Engineer: The target is the SUF system FeS assembly protein, NifU family, from Lactobacillales, possibly one domain of it: MGLEQLNDLYQMTILDHAQHPRHFGSLAQANYRMELYNPTCGDQLEVQMLVQDGIIQDISFMGTGCSISLASASMMTQTLKGHDLDQAQELIQNFDFLIGGLDDQGQTHSLSLQDQAQLKDATILAGVRKFPARYKCAALAWKASQACLDQHLQDQTQKGSDSSHGHDSTN
The starting binder is a minibinder of 68 residues: GTVYTYRPSLEPQAHGRGTLELLIWARPASDPEARPIRVARGIFPVPAERADETAREAFVRRVRLLEQ

Structure prediction before any mutation:
């Protein structure tokens, strides 16, 4: 597992989420579904999301993977549910920084204590920074969620720019 | 790690009304004759012609960042 540097409580919490994943299963009302498969490690997860009125009203996931990918997905559902899309985008970005993702300048970024608190249980995965091979495992569900939000945000952004002169390039 | 070549495609959902299915296929760059595997499948509530321009870019970008 590569988690021996974490204290026993963090390891137990990761295993709890992996063995008892929150929001696991299909979401019949979902309007966004995104399945990602990581061919390097074999993890395969699908995120299902109900985005309504600019808010993640509900979210679930299903699939198979290592303990880190399953725990990360479980933590992600608890972190993102109920937030508006701007807040959710910020949370996804902060989680990526937490686990060692790079900004546009190719540099790592440390989170404030306030930003970490908003990630709830997902902060426990900060140890992934020391194990770059596990970055993809930890990121998988959050990238699937990001893809759902990006599609929705792009629709909203395009409609906003089209309305400035009364022209409508969409049908 | 293995570097994969991505090949996105766009397929309408069975109902075809503002829903699309976006697929991204990959194969190892070192073996261009390998059978591609599906690395992404998104189902979104968007018109097919608009989703081809925006959802493909979003999916490819997210999948590529995950692989790198």
């Amino acid at each position: 597992m590569g988690l021996e540097q974490l204290n026993d409580l963090y390891q137990m919490t990761i295993l709890d989420h992996a063995q008892h994943p929150r929001h696991f299963g299909s979401l019949a009302q979902a309007n966004y579904r995104m399945e990602l498969y990581n061919p390097t490690c074999g993890d395969q997860l699908e995120v299902q999301m109900l985005v309504q009125d600019g808010i993640i009203q509900d979210i679930s996931f299903m699939g198979t993977g290592c303990s880190i990918s399953l725990a990360s997905a479980s933590m992600m559902t608890q972190t993102l549910k109920g937030h508006d899309l701007d807040q959710a985008q910020e949370l996804i970005q902060n989680f990526d920084f937490l686990i060692g993702g790079l900004d546009d300048q190719g540099q790592t970024h440390s989170l404030s204590l306030q930003d970490q608190a908003q990630l709830k249980d997902a902060t426990i995965l900060a140890g992934v920074r020391k194990f770059p091979a596990r970055y993809k495992c930890a990121a998988l569900a959050w990238k699937a969620s990001q893809a759902c939000l990006d599609q929705h945000l792009q629709d909203q952004t395009q409609k906003g720019s089209d309305s400035s002169h009364g022209h409508d390039s969409t049908n | 790690g293995t570097v994969y070549t991505y090949r996105p495609s766009l397929e309408p959902q069975a109902h075809g009304r503002g829903t699309l299915e976006l697929l991204i296929w990959a194969r190892p760059a070192s073996d261009p004759e390998a059978r591609p595997i599906r690395v992404a499948r998104g189902i979104f509530p968007v018109p097919a012609e608009r989703a081809d321009e925006t959802a493909r870019e979003a999916f490819v970008r997210r999948v590529r960042l995950l692989e790198q």
Where does the binder sit?

Analyst: On two surfaces of the target. The binder's strand 3 runs beside the target strand from Asn31 to Tyr37, with backbone hydrogen bonds from binder Val39, Arg41 and Ile43 to target Tyr37, Glu35 and Arg33. Nearby, binder Ile37 packs against Tyr37 and Pro39, Arg38 forms a salt bridge with Glu35, and Phe44 and Pro45 cover Tyr32. The binder's helix 1 faces target helices: Arg62 pairs with Asp150 and lies on Ala147, while Phe59 reaches Met34. From a loop, Arg50 hydrogen-bonds to Gln158. No binding was measured for any of this; the structures and the outcomes are all computed predictions.

Engineer: The starting design is the first baseline, then. Ala40, in strand 3, only grazes target Met34, Glu35 and Leu36. I'd be much obliged if you could tell me whether A40E improves the affinity of this binder for the target.

Analyst: No, predicted affinity drops, so Ala40 stays. The model gives no reliable placement for Glu40. A likely reason is charge: the replacement puts a second negative group near target Glu35.

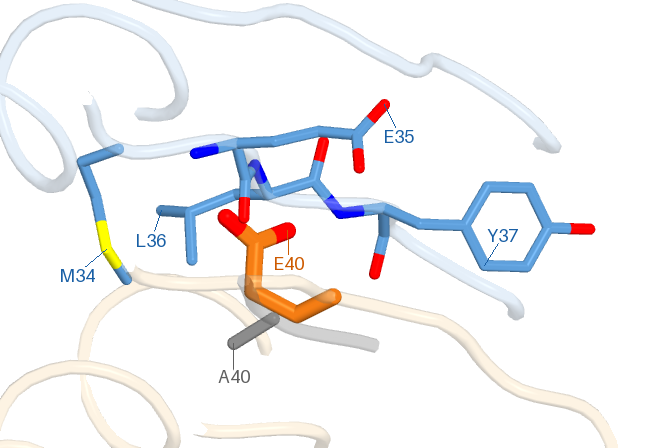
A40E laid onto the earlier design's pose, with the old side chain gray, the new one orange, and target Met34, Glu35, Leu36 and Tyr37 blue. Only one of the repeated predictions is pictured each time, with dashes for its possible hydrogen bonds; the text counts only contacts that most of the models share.

Engineer: Further along strand 3, Pro45 packs against target Asn31 and Tyr32. Quick question: does P45Y make the binder bind the target better?

Analyst: No, it is predicted to bind worse, and the baseline keeps Pro45. Tyr45 has no dependable position in the model. Perhaps the much larger side chain fits poorly where proline sat, though the contacts don't settle it.

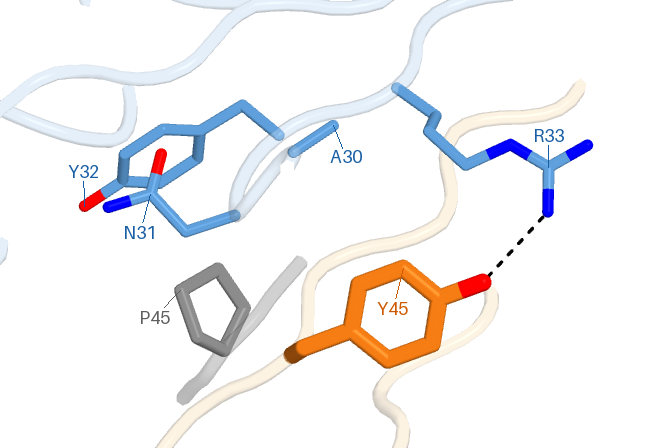
Close-up of P45Y with target residues Ala30, Asn31, Tyr32 and Arg33.

Engineer: Now helix 1, where Arg61 makes only marginal contact with target Asp150 and Gln154. In the computational model, does R61K tighten or loosen the complex with the target?

Analyst: Neither; the modelled complex is about as strong as before, and Arg61 is retained. Lys61 holds no lasting contact with the target. Elsewhere, the backbone of Leu66 gains a hydrogen bond to target Lys136, while Arg50 loses its bond to Gln158. Lysine keeps the positive charge, which may be why so little changes.

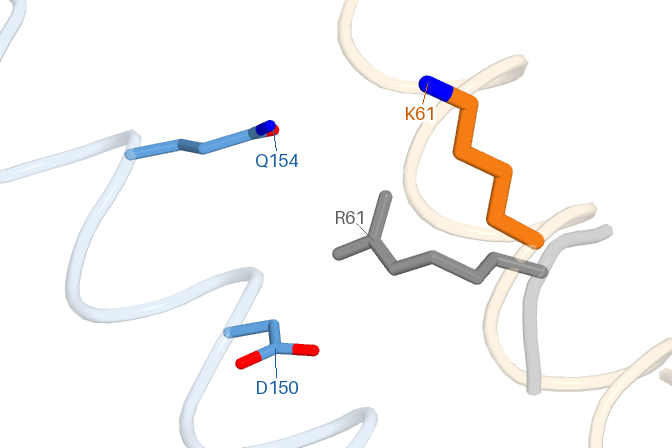
Close-up of R61K with target residues Asp150 and Gln154.

Engineer: Near the end of helix 1, Glu67 has no stable contact with the target. Tag the E67L variant with one of: better, worse, tie.

Analyst: Better, by prediction. This mutant becomes the baseline, so Leu67 is carried forward. Leu67 now packs against target Leu36, and the likely gain is a greasy contact where a charged side chain had none. The backbone of Leu66 also picks up a hydrogen bond to Lys143, while the one from Arg50 to Gln158 is lost.

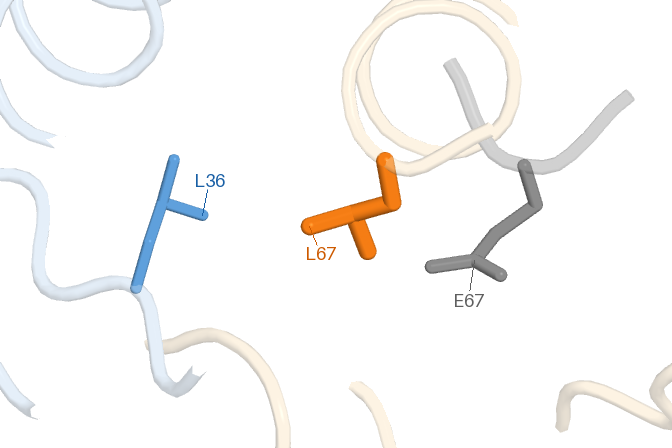
Close-up of E67L, the old binder laid onto the new pose, with target residue Leu36.

Engineer: Thr2 lies in strand 1 and has no stable target contact. Is T2I likely to be harmful to binding?

Analyst: Yes, likely harmful according to the prediction, so Thr2 remains. Ile2 doesn't meet the target either. The contacts therefore offer no explanation, and the cause may lie within the binder itself.

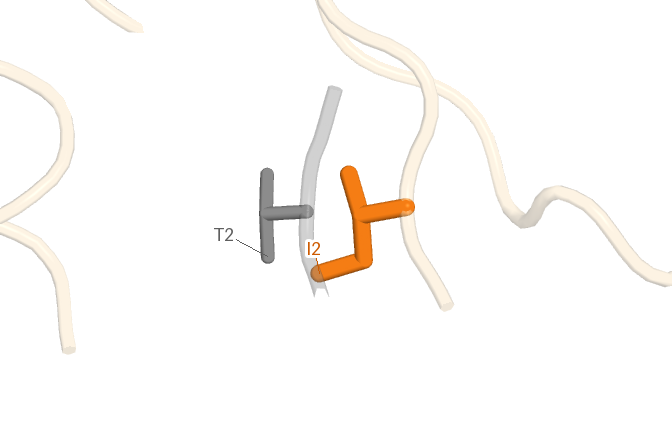
Close-up of T2I, where no target residue is close enough to be drawn.

Engineer: Back to helix 1. In the current baseline, Phe59 packs against target Met34 and Gln151. Would F59S improve the affinity of this binder for the target?

Analyst: No, predicted affinity is steady, and Phe59 stays in the baseline. Ser59 gives up the broad aromatic contact but hydrogen-bonds to Gln151, and Arg50 now packs against Gln158. Those polar and distant contacts may offset what the smaller side chain loses.

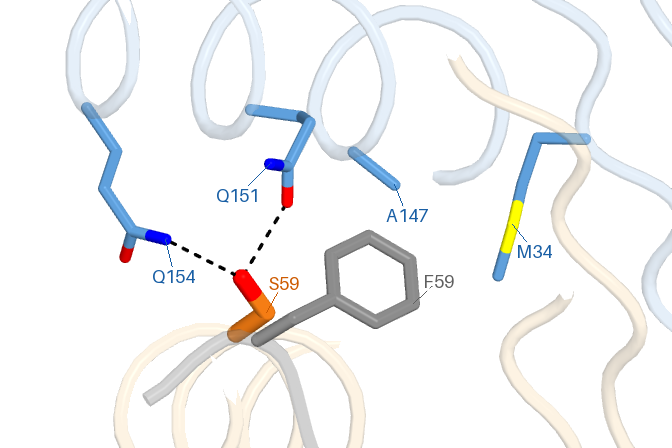
Close-up of F59S with target residues Met34, Ala147, Gln151 and Gln154.

Engineer: Arg41, in strand 3, shares a backbone hydrogen bond with target Glu35. Does R41S make the binder bind the target better?

Analyst: No, it is predicted to bind far worse. Arg41 stays. Ser41 can't be placed with any certainty. Serine could in principle make the same backbone bond, so the arginine side chain probably matters too, perhaps through its positive charge near Glu35.

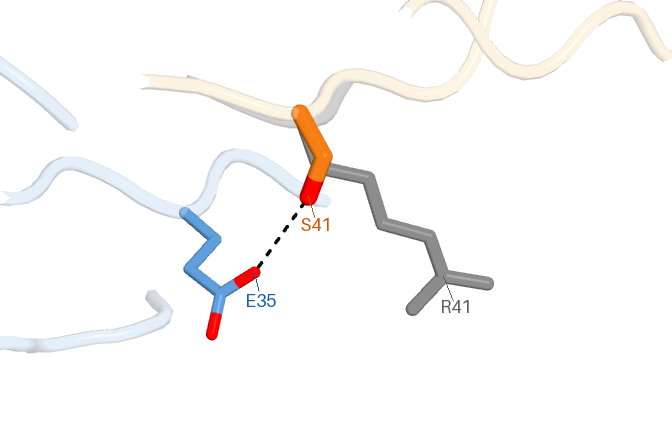
Close-up of R41S with target residue Glu35.

Engineer: What about Leu66 in helix 1, whose backbone hydrogen-bonds to target Lys143? In the computational model, does L66G tighten or loosen the complex?

Analyst: It loosens the modelled complex, and the baseline is unchanged. The position of Gly66 is uncertain. The old contact came from the backbone, so loss of a side-chain bond isn't the issue; glycine's flexibility, which tends to weaken helices, is a plausible cause.

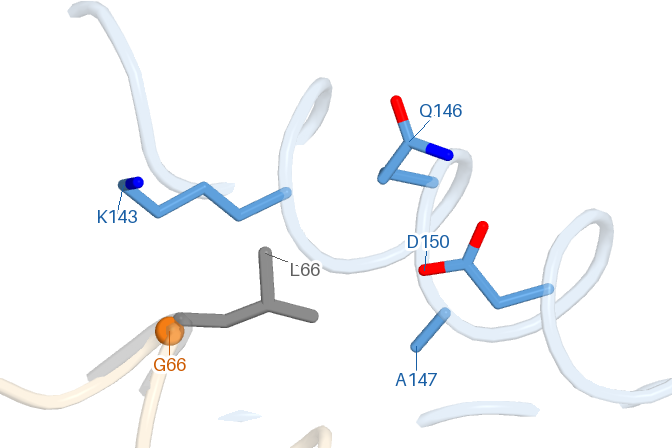
Close-up of L66G with target residues Lys143, Gln146, Ala147 and Asp150.

Engineer: Val39, in strand 3, pairs through its backbone with target Tyr37. Tag the V39Y variant: better, worse or tie.

Analyst: Tie, as predicted, so Val39 is kept. Tyr39 preserves the backbone pairing and also packs against Tyr37 and Pro39. The backbone of Arg38 gains a hydrogen bond to Gln44, and Arg50 packs against Gln158. The kept pairing may explain why binding holds, but the added contacts bring no predicted gain.

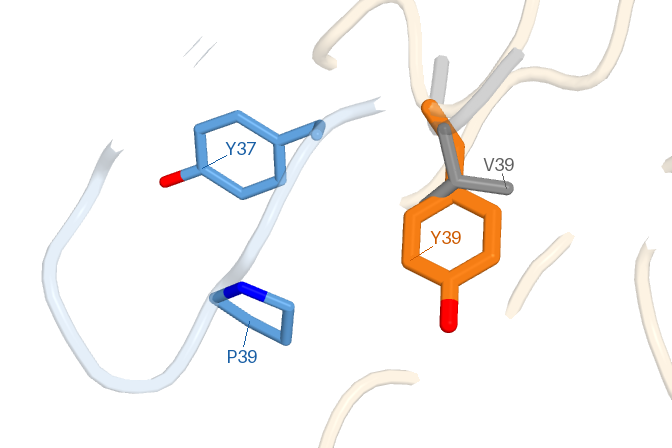
Close-up of V39Y with target residues Tyr37 and Pro39.

Engineer: Return to position 67, where the baseline's Leu67 packs against target Leu36. Is L67T likely to be harmful to binding?

Analyst: Yes, the prediction is that it's harmful, and Leu67 holds its place. The model can't settle on a position for Thr67. Threonine is smaller and more polar than leucine, so it probably makes a poorer partner for Leu36.

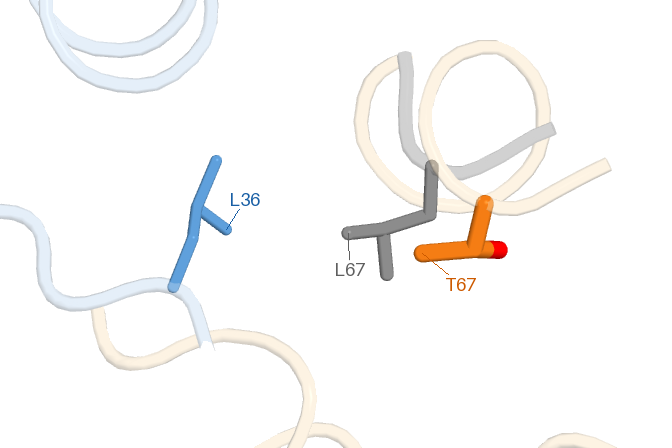
Close-up of L67T, laid onto the earlier design's pose, with target residue Leu36.

Engineer: Arg41 still shares its backbone bond with target Glu35. Does a greasy replacement, R41L, improve the affinity of this binder?

Analyst: No, predicted affinity drops by a large margin, and Arg41 remains. Leu41 has no trustworthy placement. Serine and leucine differ in size and polarity, but both lack arginine's positive charge, which fits the idea that the charge is useful beside Glu35.

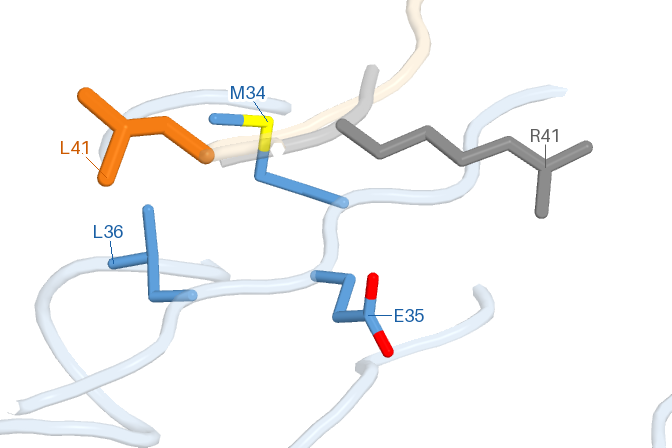
Close-up of R41L, laid onto the earlier design's pose, with target residues Met34, Glu35 and Leu36.

Engineer: Leu66 again, with its backbone bond to target Lys143. Does L66A make the binder bind better?

Analyst: No, predicted binding stays about the same, and the baseline keeps Leu66. Ala66 packs against Lys143. Val39 now packs against Pro39 and Val63 against Leu36, while the salt bridge from Arg62 to Asp150 disappears. Alanine suits a helix much better than glycine does, which may be why this smaller side chain is tolerated.

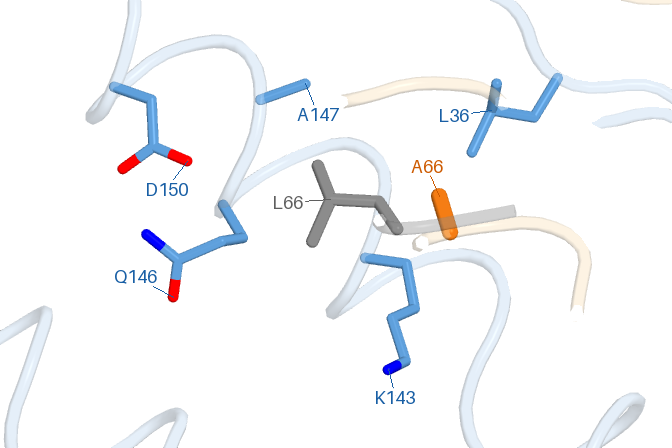
Close-up of L66A with target residues Leu36, Lys143, Gln146, Ala147 and Asp150.

Engineer: And Phe59, which packs against target Met34 and Gln151: in the computational model, does F59D tighten or loosen the complex?

Analyst: Neither; the modelled strength is about the same, so Phe59 stays. Asp59 makes no lasting contact, the binder shifts on the target, and Phe44 gains packing against Cys148. The shift may compensate for the lost aromatic contact, but that is uncertain.

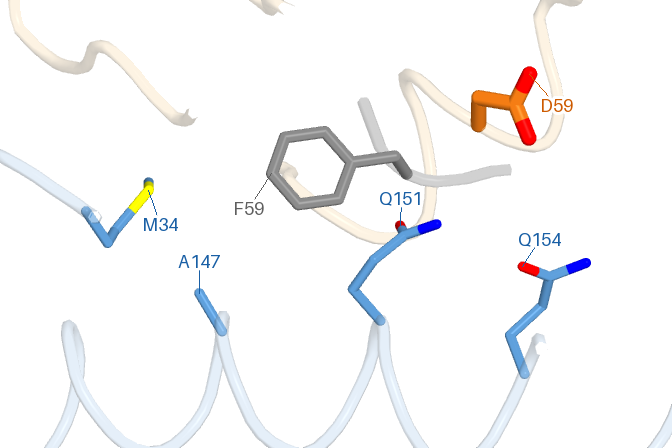
Close-up of F59D with target residues Met34, Ala147, Gln151 and Gln154.

Engineer: In strand 3, Arg38 forms a salt bridge with target Glu35. Tag the R38M variant: better, worse or tie.

Analyst: Better, in the prediction. The baseline now carries Met38 as well as Leu67. Met38 gives up the salt bridge and packs against Tyr37. A plausible reading is that greasy contact with an aromatic ring is worth more here than the charge pair.

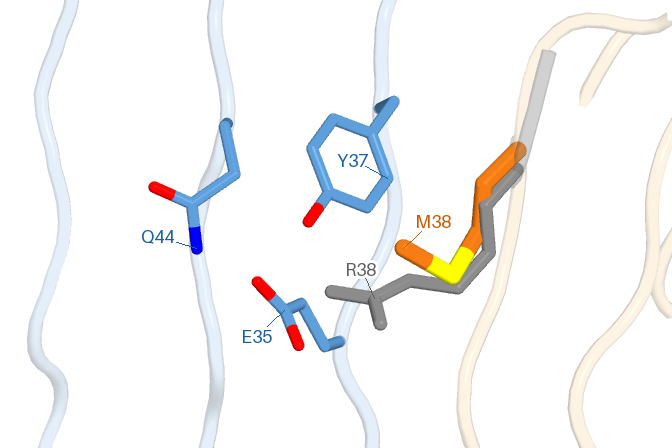
Close-up of R38M with target residues Glu35, Tyr37 and Gln44.

Engineer: On this new baseline, Phe59 packs against target Met34. Is F59Q likely to be harmful to binding?

Analyst: Yes, and the predicted harm is large. Phe59 is retained. Gln59 has no well-defined position. Polarity alone can't be the reason, because serine and aspartate were both predicted to be neutral here, though on the earlier baseline. The contacts leave this one unexplained.

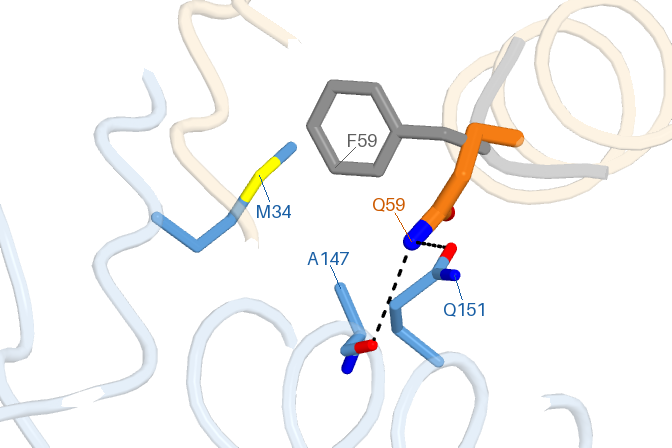
Close-up of F59Q with target residues Met34, Ala147 and Gln151.

Engineer: Next to it, Ala58 lightly touches target Gln151 and Gln154. Would A58L improve the affinity of this binder?

Analyst: No, predicted affinity falls sharply, so Ala58 stays. The model finds no secure arrangement for Leu58. Size is the likely problem: leucine is much bulkier than alanine, and this part of the helix already lies close to the target.

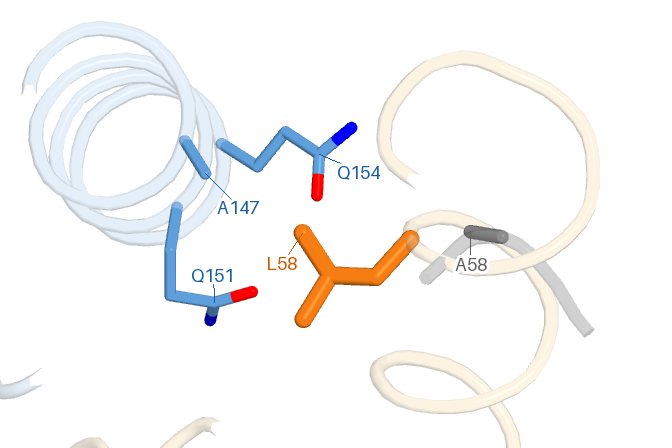
Close-up of A58L with target residues Ala147, Gln151 and Gln154.

Engineer: Ile43, in strand 3, both pairs through its backbone with target Arg33 and packs against it. Does I43V make the binder bind better?

Analyst: No, predicted binding is about level, and Ile43 is kept. Val43 maintains both the pairing and the packing, as might be expected from such a similar side chain. One less welcome change is that binder Arg41 now sits near Arg33, which has the same charge.

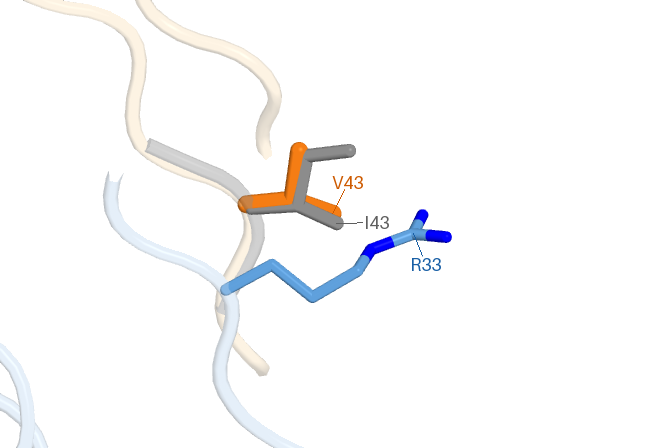
Close-up of I43V with target residue Arg33.

Engineer: Arg62, in helix 1, packs against target Ala147 and Asp150 and forms a salt bridge with Asp150. In the computational model, does R62M tighten or loosen the complex?

Analyst: It tightens the modelled complex by a large margin. Met62 joins Met38 and Leu67 in the baseline. It packs against target Met34, a greasy pairing that probably outweighs the lost salt bridge. Other contacts move too: Pro47 and Arg50 pack against Gln158 and Thr54 hydrogen-bonds to it, while Phe59 leaves Met34 and Leu66 leaves Lys143. How much each shift contributes is unclear.

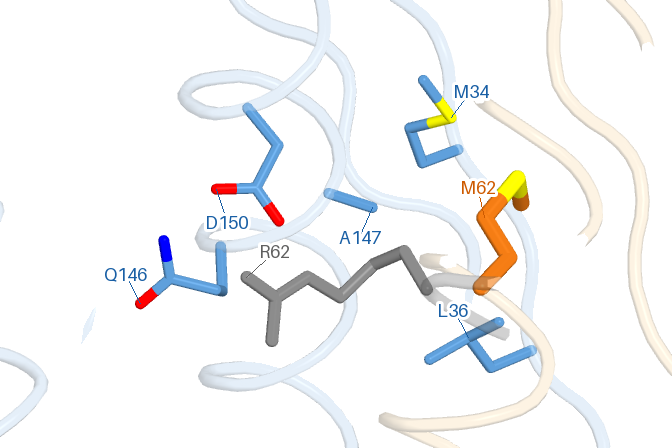
Close-up of R62M with target residues Met34, Leu36, Gln146, Ala147 and Asp150.

Engineer: In this baseline Arg61 is busier, packing against target Asp150 and Gln154 and hydrogen-bonding to Gln151 and Gln154. Tag the R61H variant: better, worse or tie.

Analyst: Tie, on the prediction, so Arg61 stays. His61 only skims Asp150. Arg50 gains a hydrogen bond to Gln158 as Thr54 loses its own. That exchange may soften the loss at position 61, but the contacts don't fully explain the level result.

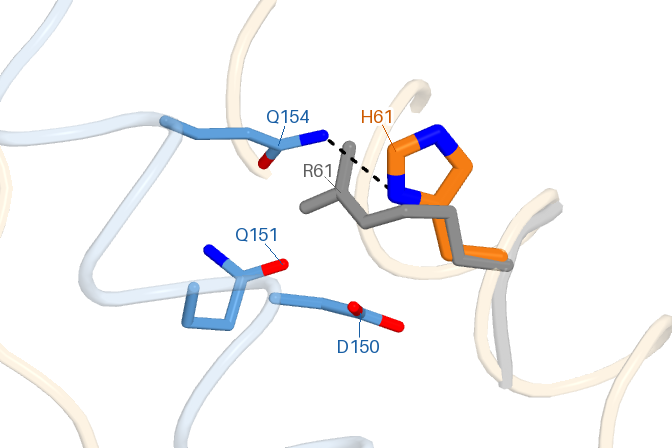
Close-up of R61H with target residues Asp150, Gln151 and Gln154.

Engineer: Which design comes out best overall?

Analyst: The one combining E67L, R38M and R62M, predicted to bind far better than the starting design: GTVYTYRPSLEPQAHGRGTLELLIWARPASDPEARPIMVARGIFPVPAERADETAREAFVRMVRLLLQ

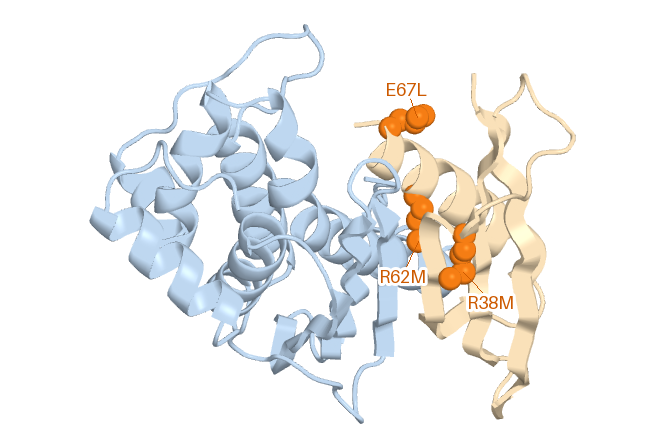
The whole final complex, with the target pale blue, the binder pale orange, and the side chains that differ from the start shown as orange spheres.

Engineer: What does this target want from a binder?

Analyst: The predictions favor a strand that pairs with target residues 33 to 37, flanked by a helix with greasy side chains facing Met34 and Leu36.

In the strand, Val39, Arg41 and Ile43 carry the backbone pairing. Position 41 favors arginine, since serine and leucine both cost a great deal. Position 43 accepts isoleucine or valine, and position 39 accepts valine or tyrosine. Position 38 favors methionine over arginine, position 45 proline over tyrosine, and position 40 a small alanine over glutamate, near the target's own Glu35.

In the helix, position 62 favors methionine over arginine, and position 67 favors leucine over glutamate or threonine. Position 58 should stay small. Position 66 tolerates leucine or alanine but not glycine. Position 61 is forgiving, as lysine and histidine both come out level with arginine.

Engineer: And where is the advice weakest?

Analyst: At position 59, where serine and aspartate are neutral but glutamine is very harmful on a later baseline, so no simple rule holds. Isoleucine at position 2 is also best avoided, for reasons the contacts don't show. And though each replacement was judged singly, Met38 and Leu67 aren't among the firm contacts of the final model, so their exact roles there remain open.

The broader lesson is that a salt bridge isn't automatically worth keeping. At positions 38 and 62, the predictions favor greasy packing over a charge pair, yet at position 41 they favor keeping the charged residue.